The target is the ribonuclease P protein component of Campylobacter corcagiensis.

Target sequence: MGGLVEFSPVKSQEFSIVYEKAKKWHCDPAVVYYLASSDNKFGVIASKKIGNAVKRNRAKRVVRAAFLELKDRLKPGIYVIITRANINDMEFSSVVKSLKWSFKRLEAEK

Starting nanobody binder, numbered sequentially along the chain: DVQLQESGGGLVQAGGSLRLSCAASGSVDDFIVQGWWRQAPGKEREFVARILINGSIKLADSVKGRFTISIDSAENTLALQMNRLKPEDTAVYYCFADEVGEYWGQGTQVTVSS

The predicted pose of the binder on its target:
């Protein structure tokens, strides 16, 4: 299931740049940022509102898994996804659909 | 909707210090960004400082080394510590935050006399 495209982690300083320059889209499980770039980078931030560390780490794993499903359809760039509280109440397929829609709205799909 | 209310403004002599606070009706731990902008008479609103949800801080060049931005989760407030104030720092200071949309406070006056 893994794709041919590799994404490296987004560093803290890089999120500052993404926040300032990137397009964003709000969906039920997340706020999605996309900044076009020749470098492929991906990062996940979990809101404290989600709950304790266990719940936040689960939310991050869900987003990473959903991103893995979608990444080979995406244009090059820097992707940051900030999870929202209700992600842990959503089925995985619904999270994937929401993120796919967000990438389409951000014009991030190939 | 999030409500933001600034406090701590006032009149101070050059070289002095002030601490501004911004109380929020929503949790300060959930804002994607929160910070301070200021507007001097006859000028456009300008950036002062902000903290992103990942903890990353940015300060305007004009205030680096003099101002410190911080979050007090226990009090649910955002703070701006302003040291070595100059007359050029005179302005109305606005708290702002972004979560689902941008929210602004009403502003607090800071006046620095020479």
């Amino acid at each position: 299931m893994g794709g041919l495209v590799e994404f490296s982690p987004v560093k803290s300083q890089e999120f500052s740049i993404v926040y300032e320059k990137a397009k964003k889209w709000h969906c039920d499980p997340a706020v999605v940022y996309y900044l076009a770039s020749s470098d492929n980078k991906f990062g996940v931030i979990a809101s404290k509102k989600i709950g304790n560390a266990v719940k936040r780490n689960r939310a991050k794993r869900v987003v990473r898994a959903a991103f893995l499903e979608l990444k080979d359809r995406l244009k090059p760039g820097i992707y940051v996804i900030i999870t929202r509280a209700n992600i842990n109440d959503m089925e995985f397929s619904s999270v994937v659909k929401s993120l796919k829609w967000s990438f389409k709205r951000l014009e991030a799909e190939k | 909707d999030v409500q933001l209310q600034e406090s701590g403004g006032g009149l101070v002599q050059a070289g002095g210090s002030l601490r501004l606070s911004c109380a929020a009706s929503g949790s300060v731990d959930d804002f994607i960004v929160q910070g301070w902008w200021r507007q001097a008479p006859g000028k456009e609103r300008e950036f002062v400082a902000r903290i992103l949800i990942n903890g990353s801080i940015k300060l305007a060049d004009s205030v680096k080394g003099r101002f410190t931005i911080s979050i007090d989760s226990a009090e649910n407030t955002l703070a701006l510590q302003m040291n070595r104030l100059k007359p050029e720092d005179t302005a109305v200071y606005y708290c702002f935050a972004d979560e689902v949309g941008e929210y602004w406070g009403q502003g607090t006056q800071v006046t620095v006399s020479s």

All structures and effects described here come from computation, and none has been measured by experiment.

## Mutant 1: V33W

The binder mutation V33W is predicted to be detrimental. In the starting design, V33 of CDR1 rests against the target's Y19. With tryptophan there, no reliable bound arrangement emerges, which suggests too little room for a double ring. The starting design remains the current lead.

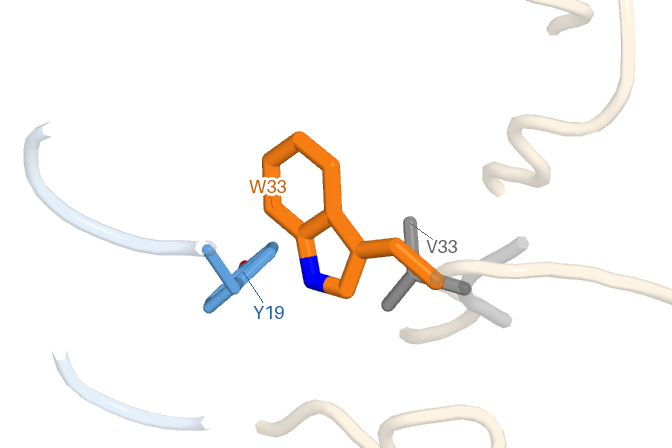
V33W beside target Y19, with the old side chain in gray, the new one in orange and target residues in blue. The close-ups each come from a single predicted structure, whose polar contacts are dashed; the text counts only contacts that most of the models share.

## Mutant 2: L52F

With L52F, predicted affinity holds about level. Leucine and phenylalanine at this CDR2 position both contact the target's F15, S16 and Y19, so one hydrophobic side chain seems to substitute for another. Some neighboring contacts form while others break, and the current lead stays.

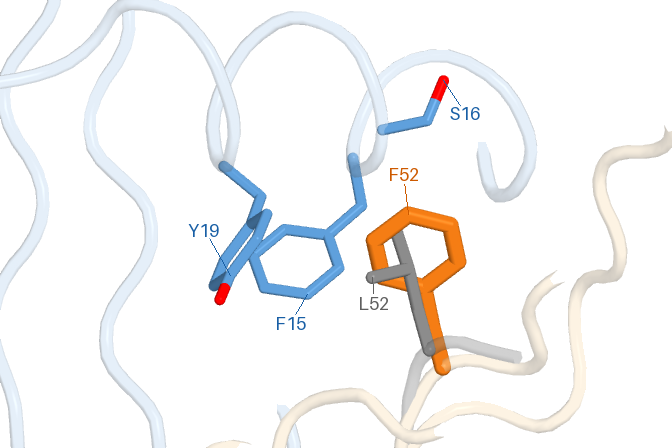
L52F with target F15, S16 and Y19.

## Mutant 3: L52M and V100K

The L52M/V100K mutant is expected to associate more readily than the current lead. Methionine keeps the contacts with target F15 and Y19 but leaves S16, and binder I32 now reaches F15. In CDR3, V100 only grazes target H26 and R84, while K100 brings a positive charge close to R84, normally an unfavorable pairing.

Flexible methionine may fit the aromatic rings better, but neither mutation can be credited alone. Both pass into the new lead.

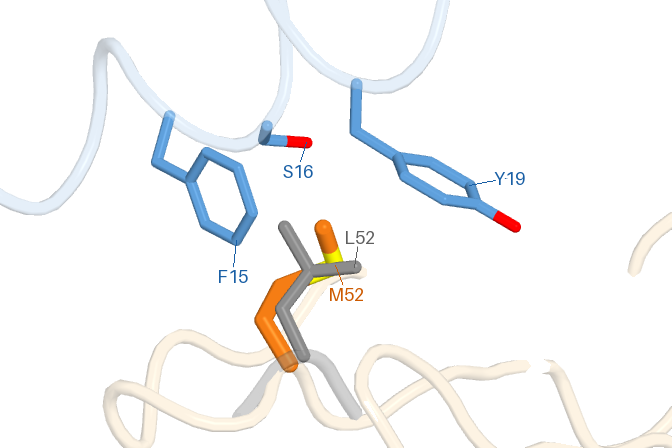
L52M with target F15, S16 and Y19.

## Mutant 4: I32N

I32N is predicted to be highly detrimental. The binder's I32, in CDR1, sits among the target's F15, Y19, V31 and I82, and the asparagine mutant has no dependable docked structure. A polar amide probably pays to shed its water here and gains little from these hydrophobic neighbors. I32 stays.

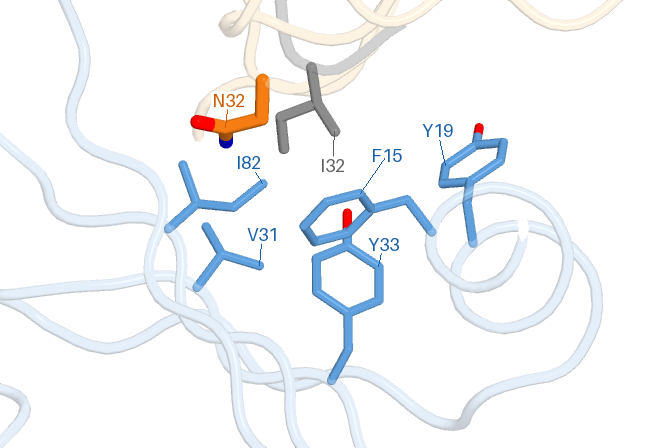
I32N among target F15, Y19, V31, Y33 and I82.

## Mutant 5: R50W and I53F

As a result of R50W and I53F, both in CDR2, predicted affinity falls sharply. In the current lead, R50 makes a salt bridge with target E20 and a hydrogen bond with S16, while I53 lies against target I45, S47 and I82. The mutant cannot be placed with confidence. Lost charge pairing, added bulk or both could be responsible, and neither mutation is kept.

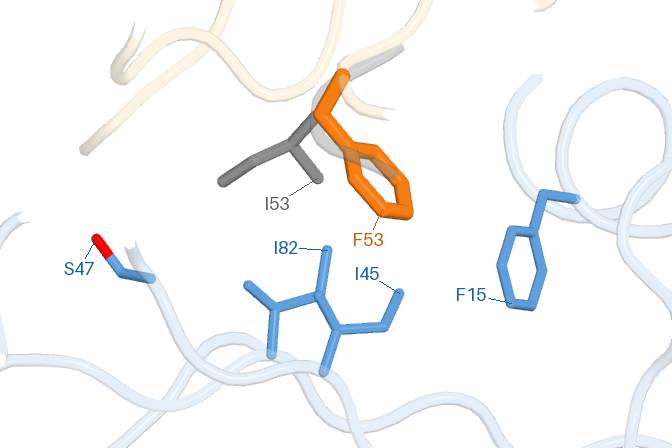
I53F with target F15, I45, S47 and I82.

## Mutant 6: D30W

The D30W mutant is expected to bind about as readily as the current lead. D30, in CDR1, hydrogen-bonds to target S47 and forms a salt bridge with K49. Tryptophan instead lies against target S47, I82 and R84, and binder D29 loses touch with target K48. New packing apparently offsets the lost polar bonds, and D30 is retained.

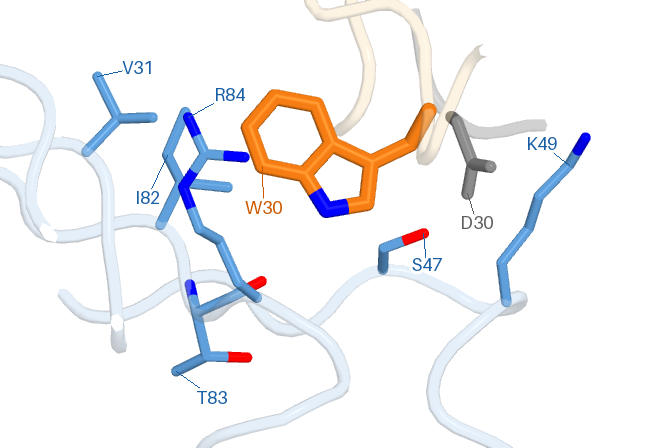
D30W with target V31, S47, K49, I82, T83 and R84.

## Mutant 7: D29E and D98N

Together, D29E and D98N are predicted to do serious harm. D29, in CDR1, touches target K48. D98, in CDR3, forms a salt bridge with target K24 and both contacts and hydrogen-bonds to Y19. The mutant yields no trustworthy complex. D29E preserves charge while D98N removes it, making the latter the likelier cause, though this pair cannot settle the matter. Both are discarded.

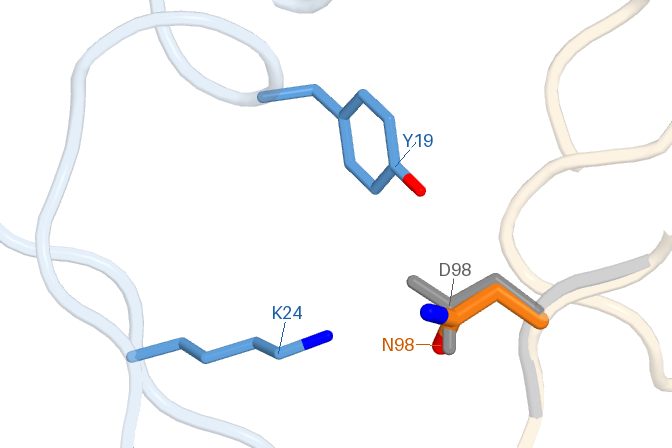
D98N near target Y19 and K24, with the mutant laid onto the earlier design's pose.

## Mutant 8: R50G

With R50G, computed affinity drops steeply. Glycine has no side chain to replace the arginine's bonds to target E20 and S16, and the binder's placement becomes uncertain. Since glycine adds no bulk, the likely cause is the loss of those bonds, which R50W also sacrifices. R50 stays.

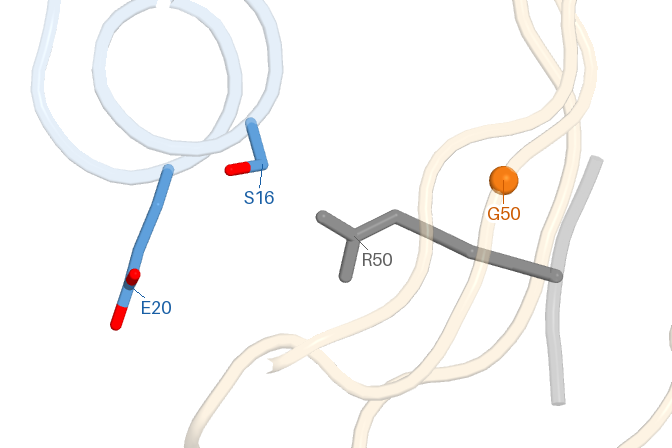
R50G with target S16 and E20.

## Mutant 9: N54S

The N54S mutant is expected to associate less readily than the current lead. N54, in CDR2, hydrogen-bonds to the backbone of target S12 and touches I45. Serine contacts target S12 and F15 without that bond, and binder I53 loses target S47. The shorter side chain probably cannot bridge the same distance, so N54 is kept.

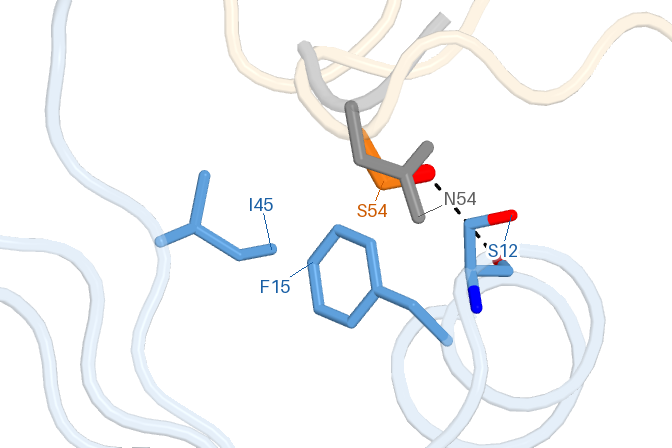
N54S with target S12, F15 and I45.

## Mutant 10: M52L and K100E

The pairing of M52L and K100E is predicted to be detrimental. Leucine regains target S16, but binder I32 loses target F15, and binder N54 loses its hydrogen bond to target S12. E100 replaces the like-charge encounter with a salt bridge to target R84.

An attractive charge pair therefore does not guarantee a better design. The result is consistent with a preference for methionine at 52, although the two effects remain entangled. M52 and K100 stay.

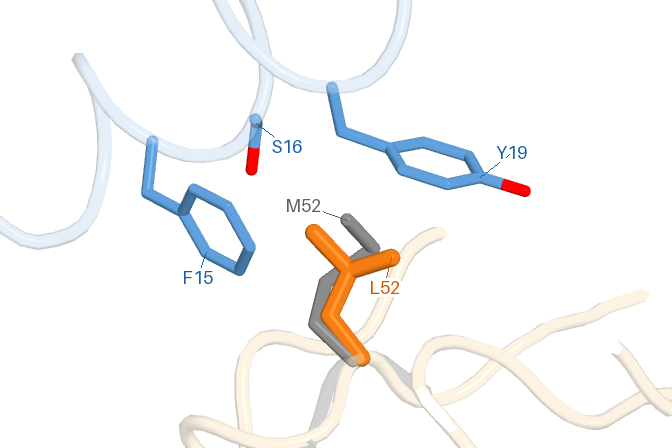
M52L with target F15, S16 and Y19.

## Mutant 11: F96H

Following F96H, predicted affinity is essentially unchanged. F96, in CDR3, only brushes target Y19, and histidine makes no lasting contact with the target. The position seems to contribute little directly, and the current lead stands.

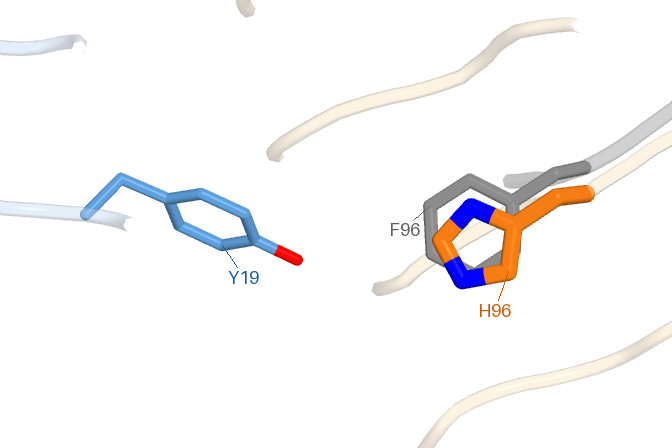
F96H near target Y19.

## Mutant 12: D98N

The D98N mutant is expected to bind far less readily than the current lead, and no convincing complex is found. Asparagine is close to aspartate in shape and can still hydrogen-bond, but it cannot form the salt bridge with target K24, so the charge is probably what matters. This mutation is enough to account for mutant 7, leaving the effect of D29E unknown. D98 stays.

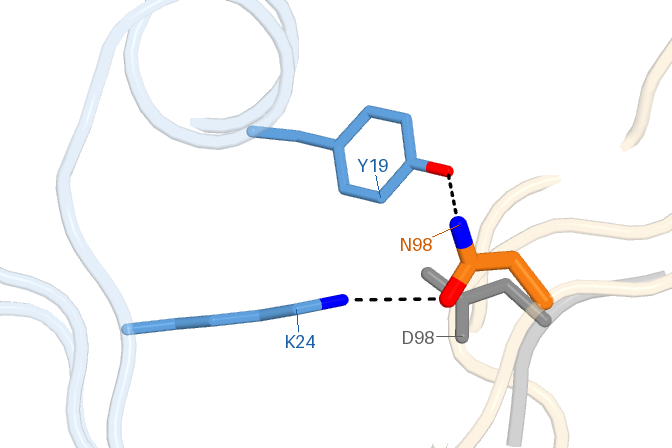
D98N with target Y19 and K24.

## Mutant 13: I32L

I32L is predicted to be very damaging. Leucine matches isoleucine in size and hydrophobic character, yet the mutant finds no secure position on the target. Taken with I32N, this suggests that the patch of target F15, Y19, V31 and I82 selects for shape, including isoleucine's branch next to the backbone. I32 is retained.

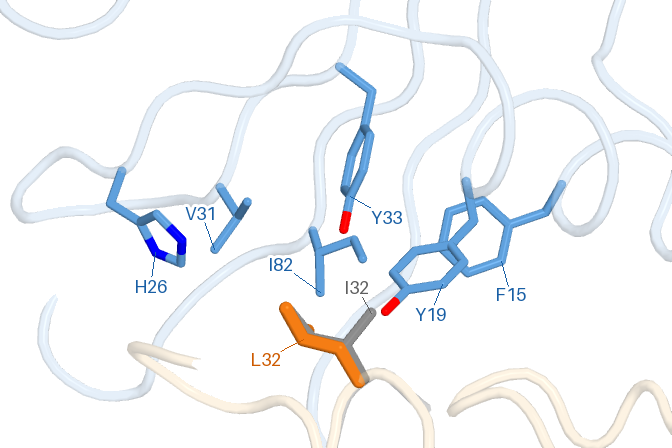
I32L among target F15, Y19, H26, V31, Y33 and I82.

## Mutant 14: S56V

As a result of S56V, predicted affinity increases. In the current lead, S56 of CDR2 scarcely reaches target S12 and Q13, whereas valine settles against both. Its methyl groups probably fill space along this helix, since even polar residues offer carbon surface for packing. V56 joins the lead.

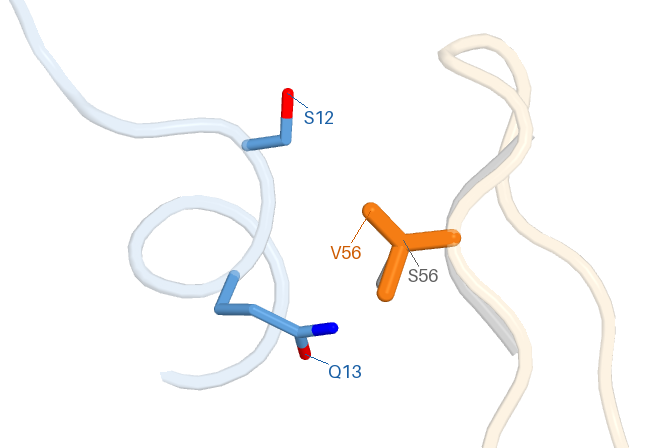
S56V with target S12 and Q13.

## Mutant 15: M52H

The M52H mutant is expected to associate much less readily than the current lead. Histidine keeps the contacts with target F15 and Y19 and adds a hydrogen bond to S16, so the contacts alone do not explain the decline. Because phenylalanine is tolerated in mutant 2, polarity is a likelier problem than the ring itself. M52 stays.

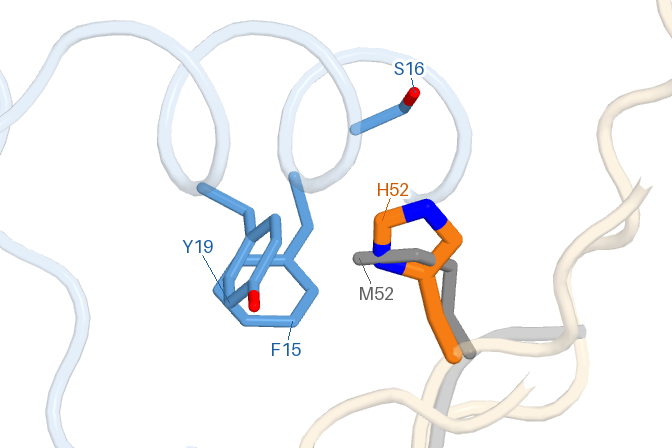
M52H with target F15, S16 and Y19.

## Mutant 16: V33A

V33A is predicted to be highly beneficial. Alanine still touches target Y19, as valine does, and binder R50 now contacts that tyrosine too. Trimming the side chain may let Y19 seat more closely against the binder, which also fits the poor result with tryptophan. A33 is carried into the new lead.

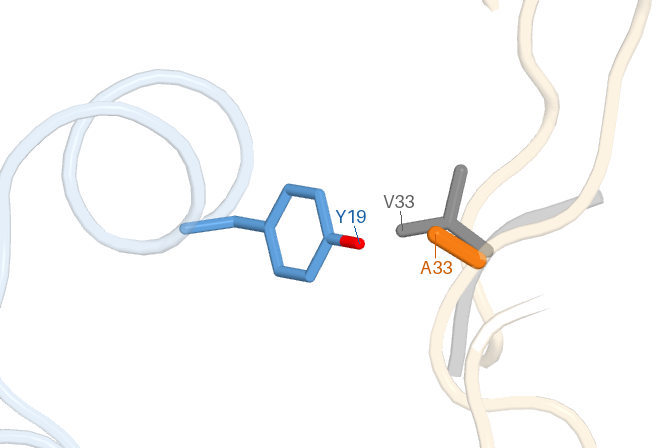
V33A beside target Y19.

## Mutant 17: M52D

With M52D, predicted affinity decreases greatly. Methionine lies against target F15 and Y19, while the aspartate mutant has no well-defined binding mode. Burying a charge against these rings is probably costly, in keeping with the apparent dislike of polar histidine here. M52 is kept.

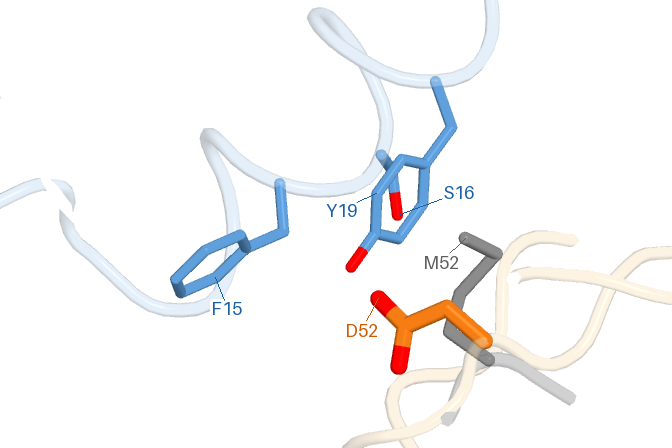
M52D with target F15, S16 and Y19.

## Mutant 18: D30T and I53F

The D30T/I53F mutant is expected to bind far less readily than the current lead. T30 trades the aspartate's hydrogen bonds to target S47 and the K49 backbone for a bond to the K48 backbone. F53 keeps target I45 and gains F15, but leaves S47 and I82. Binder I32 also loses target F15 and V31.

The larger ring may disturb the central packing, but I53F is never tested alone, so the blame cannot be assigned. Neither mutation is kept.

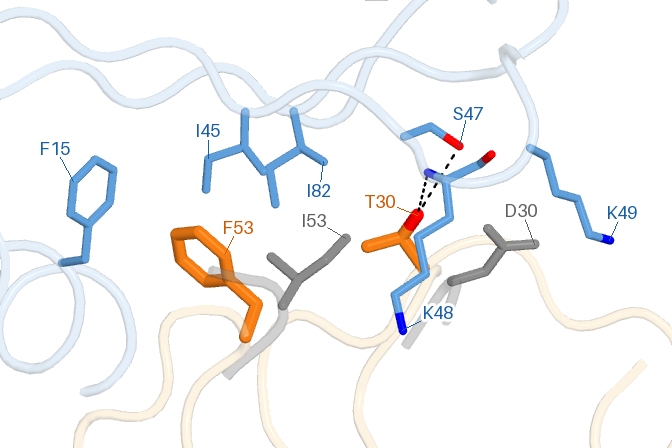
D30T and I53F with target F15, I45, S47, K48, K49 and I82.

## The final design

The best design overall is mutant 16, which carries V33A, L52M, S56V and V100K. It is predicted to bind far better than the starting design, with a confidently modelled interface.

Final sequence: DVQLQESGGGLVQAGGSLRLSCAASGSVDDFIAQGWWRQAPGKEREFVARIMINGVIKLADSVKGRFTISIDSAENTLALQMNRLKPEDTAVYYCFADEKGEYWGQGTQVTVSS

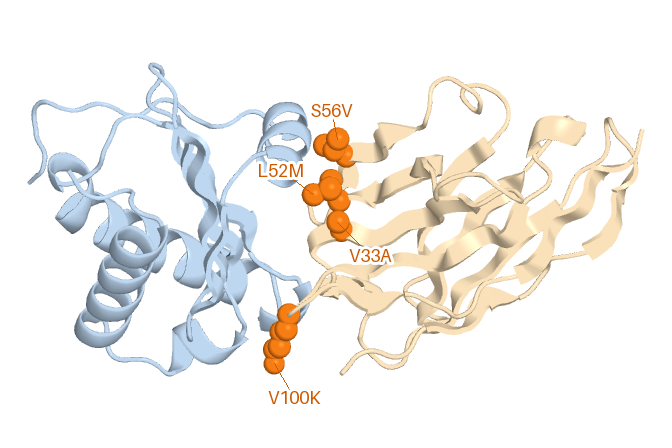
The whole final complex, with the target in pale blue, the binder in pale orange and side chains that differ from the start as orange spheres.

## What this target wants

The predictions favor a closely fitted hydrophobic center over the target's F15, Y19, V31 and I82. In the binder, this means isoleucine specifically at 32, a small alanine at 33 and a hydrophobic residue at 52, perhaps best methionine. Isoleucine is the safer choice at 53, although the evidence comes only from double mutants.

Around that center, they favor binder R50 paired with target E20 and binder D98 paired with target K24. Binder K58 also pairs with E20 but is untested. Asparagine at 54 bonds to the target's S12 backbone, and valine at 56 adds packing against target S12 and Q13. Binder positions 30 and 96 each tolerate at least one substitution, while the preference at 100 is unresolved.

The predictions argue against bulk at binder position 33, polar or charged side chains at 52, even a conservative swap at 32, and loss of the charge at 50 or 98.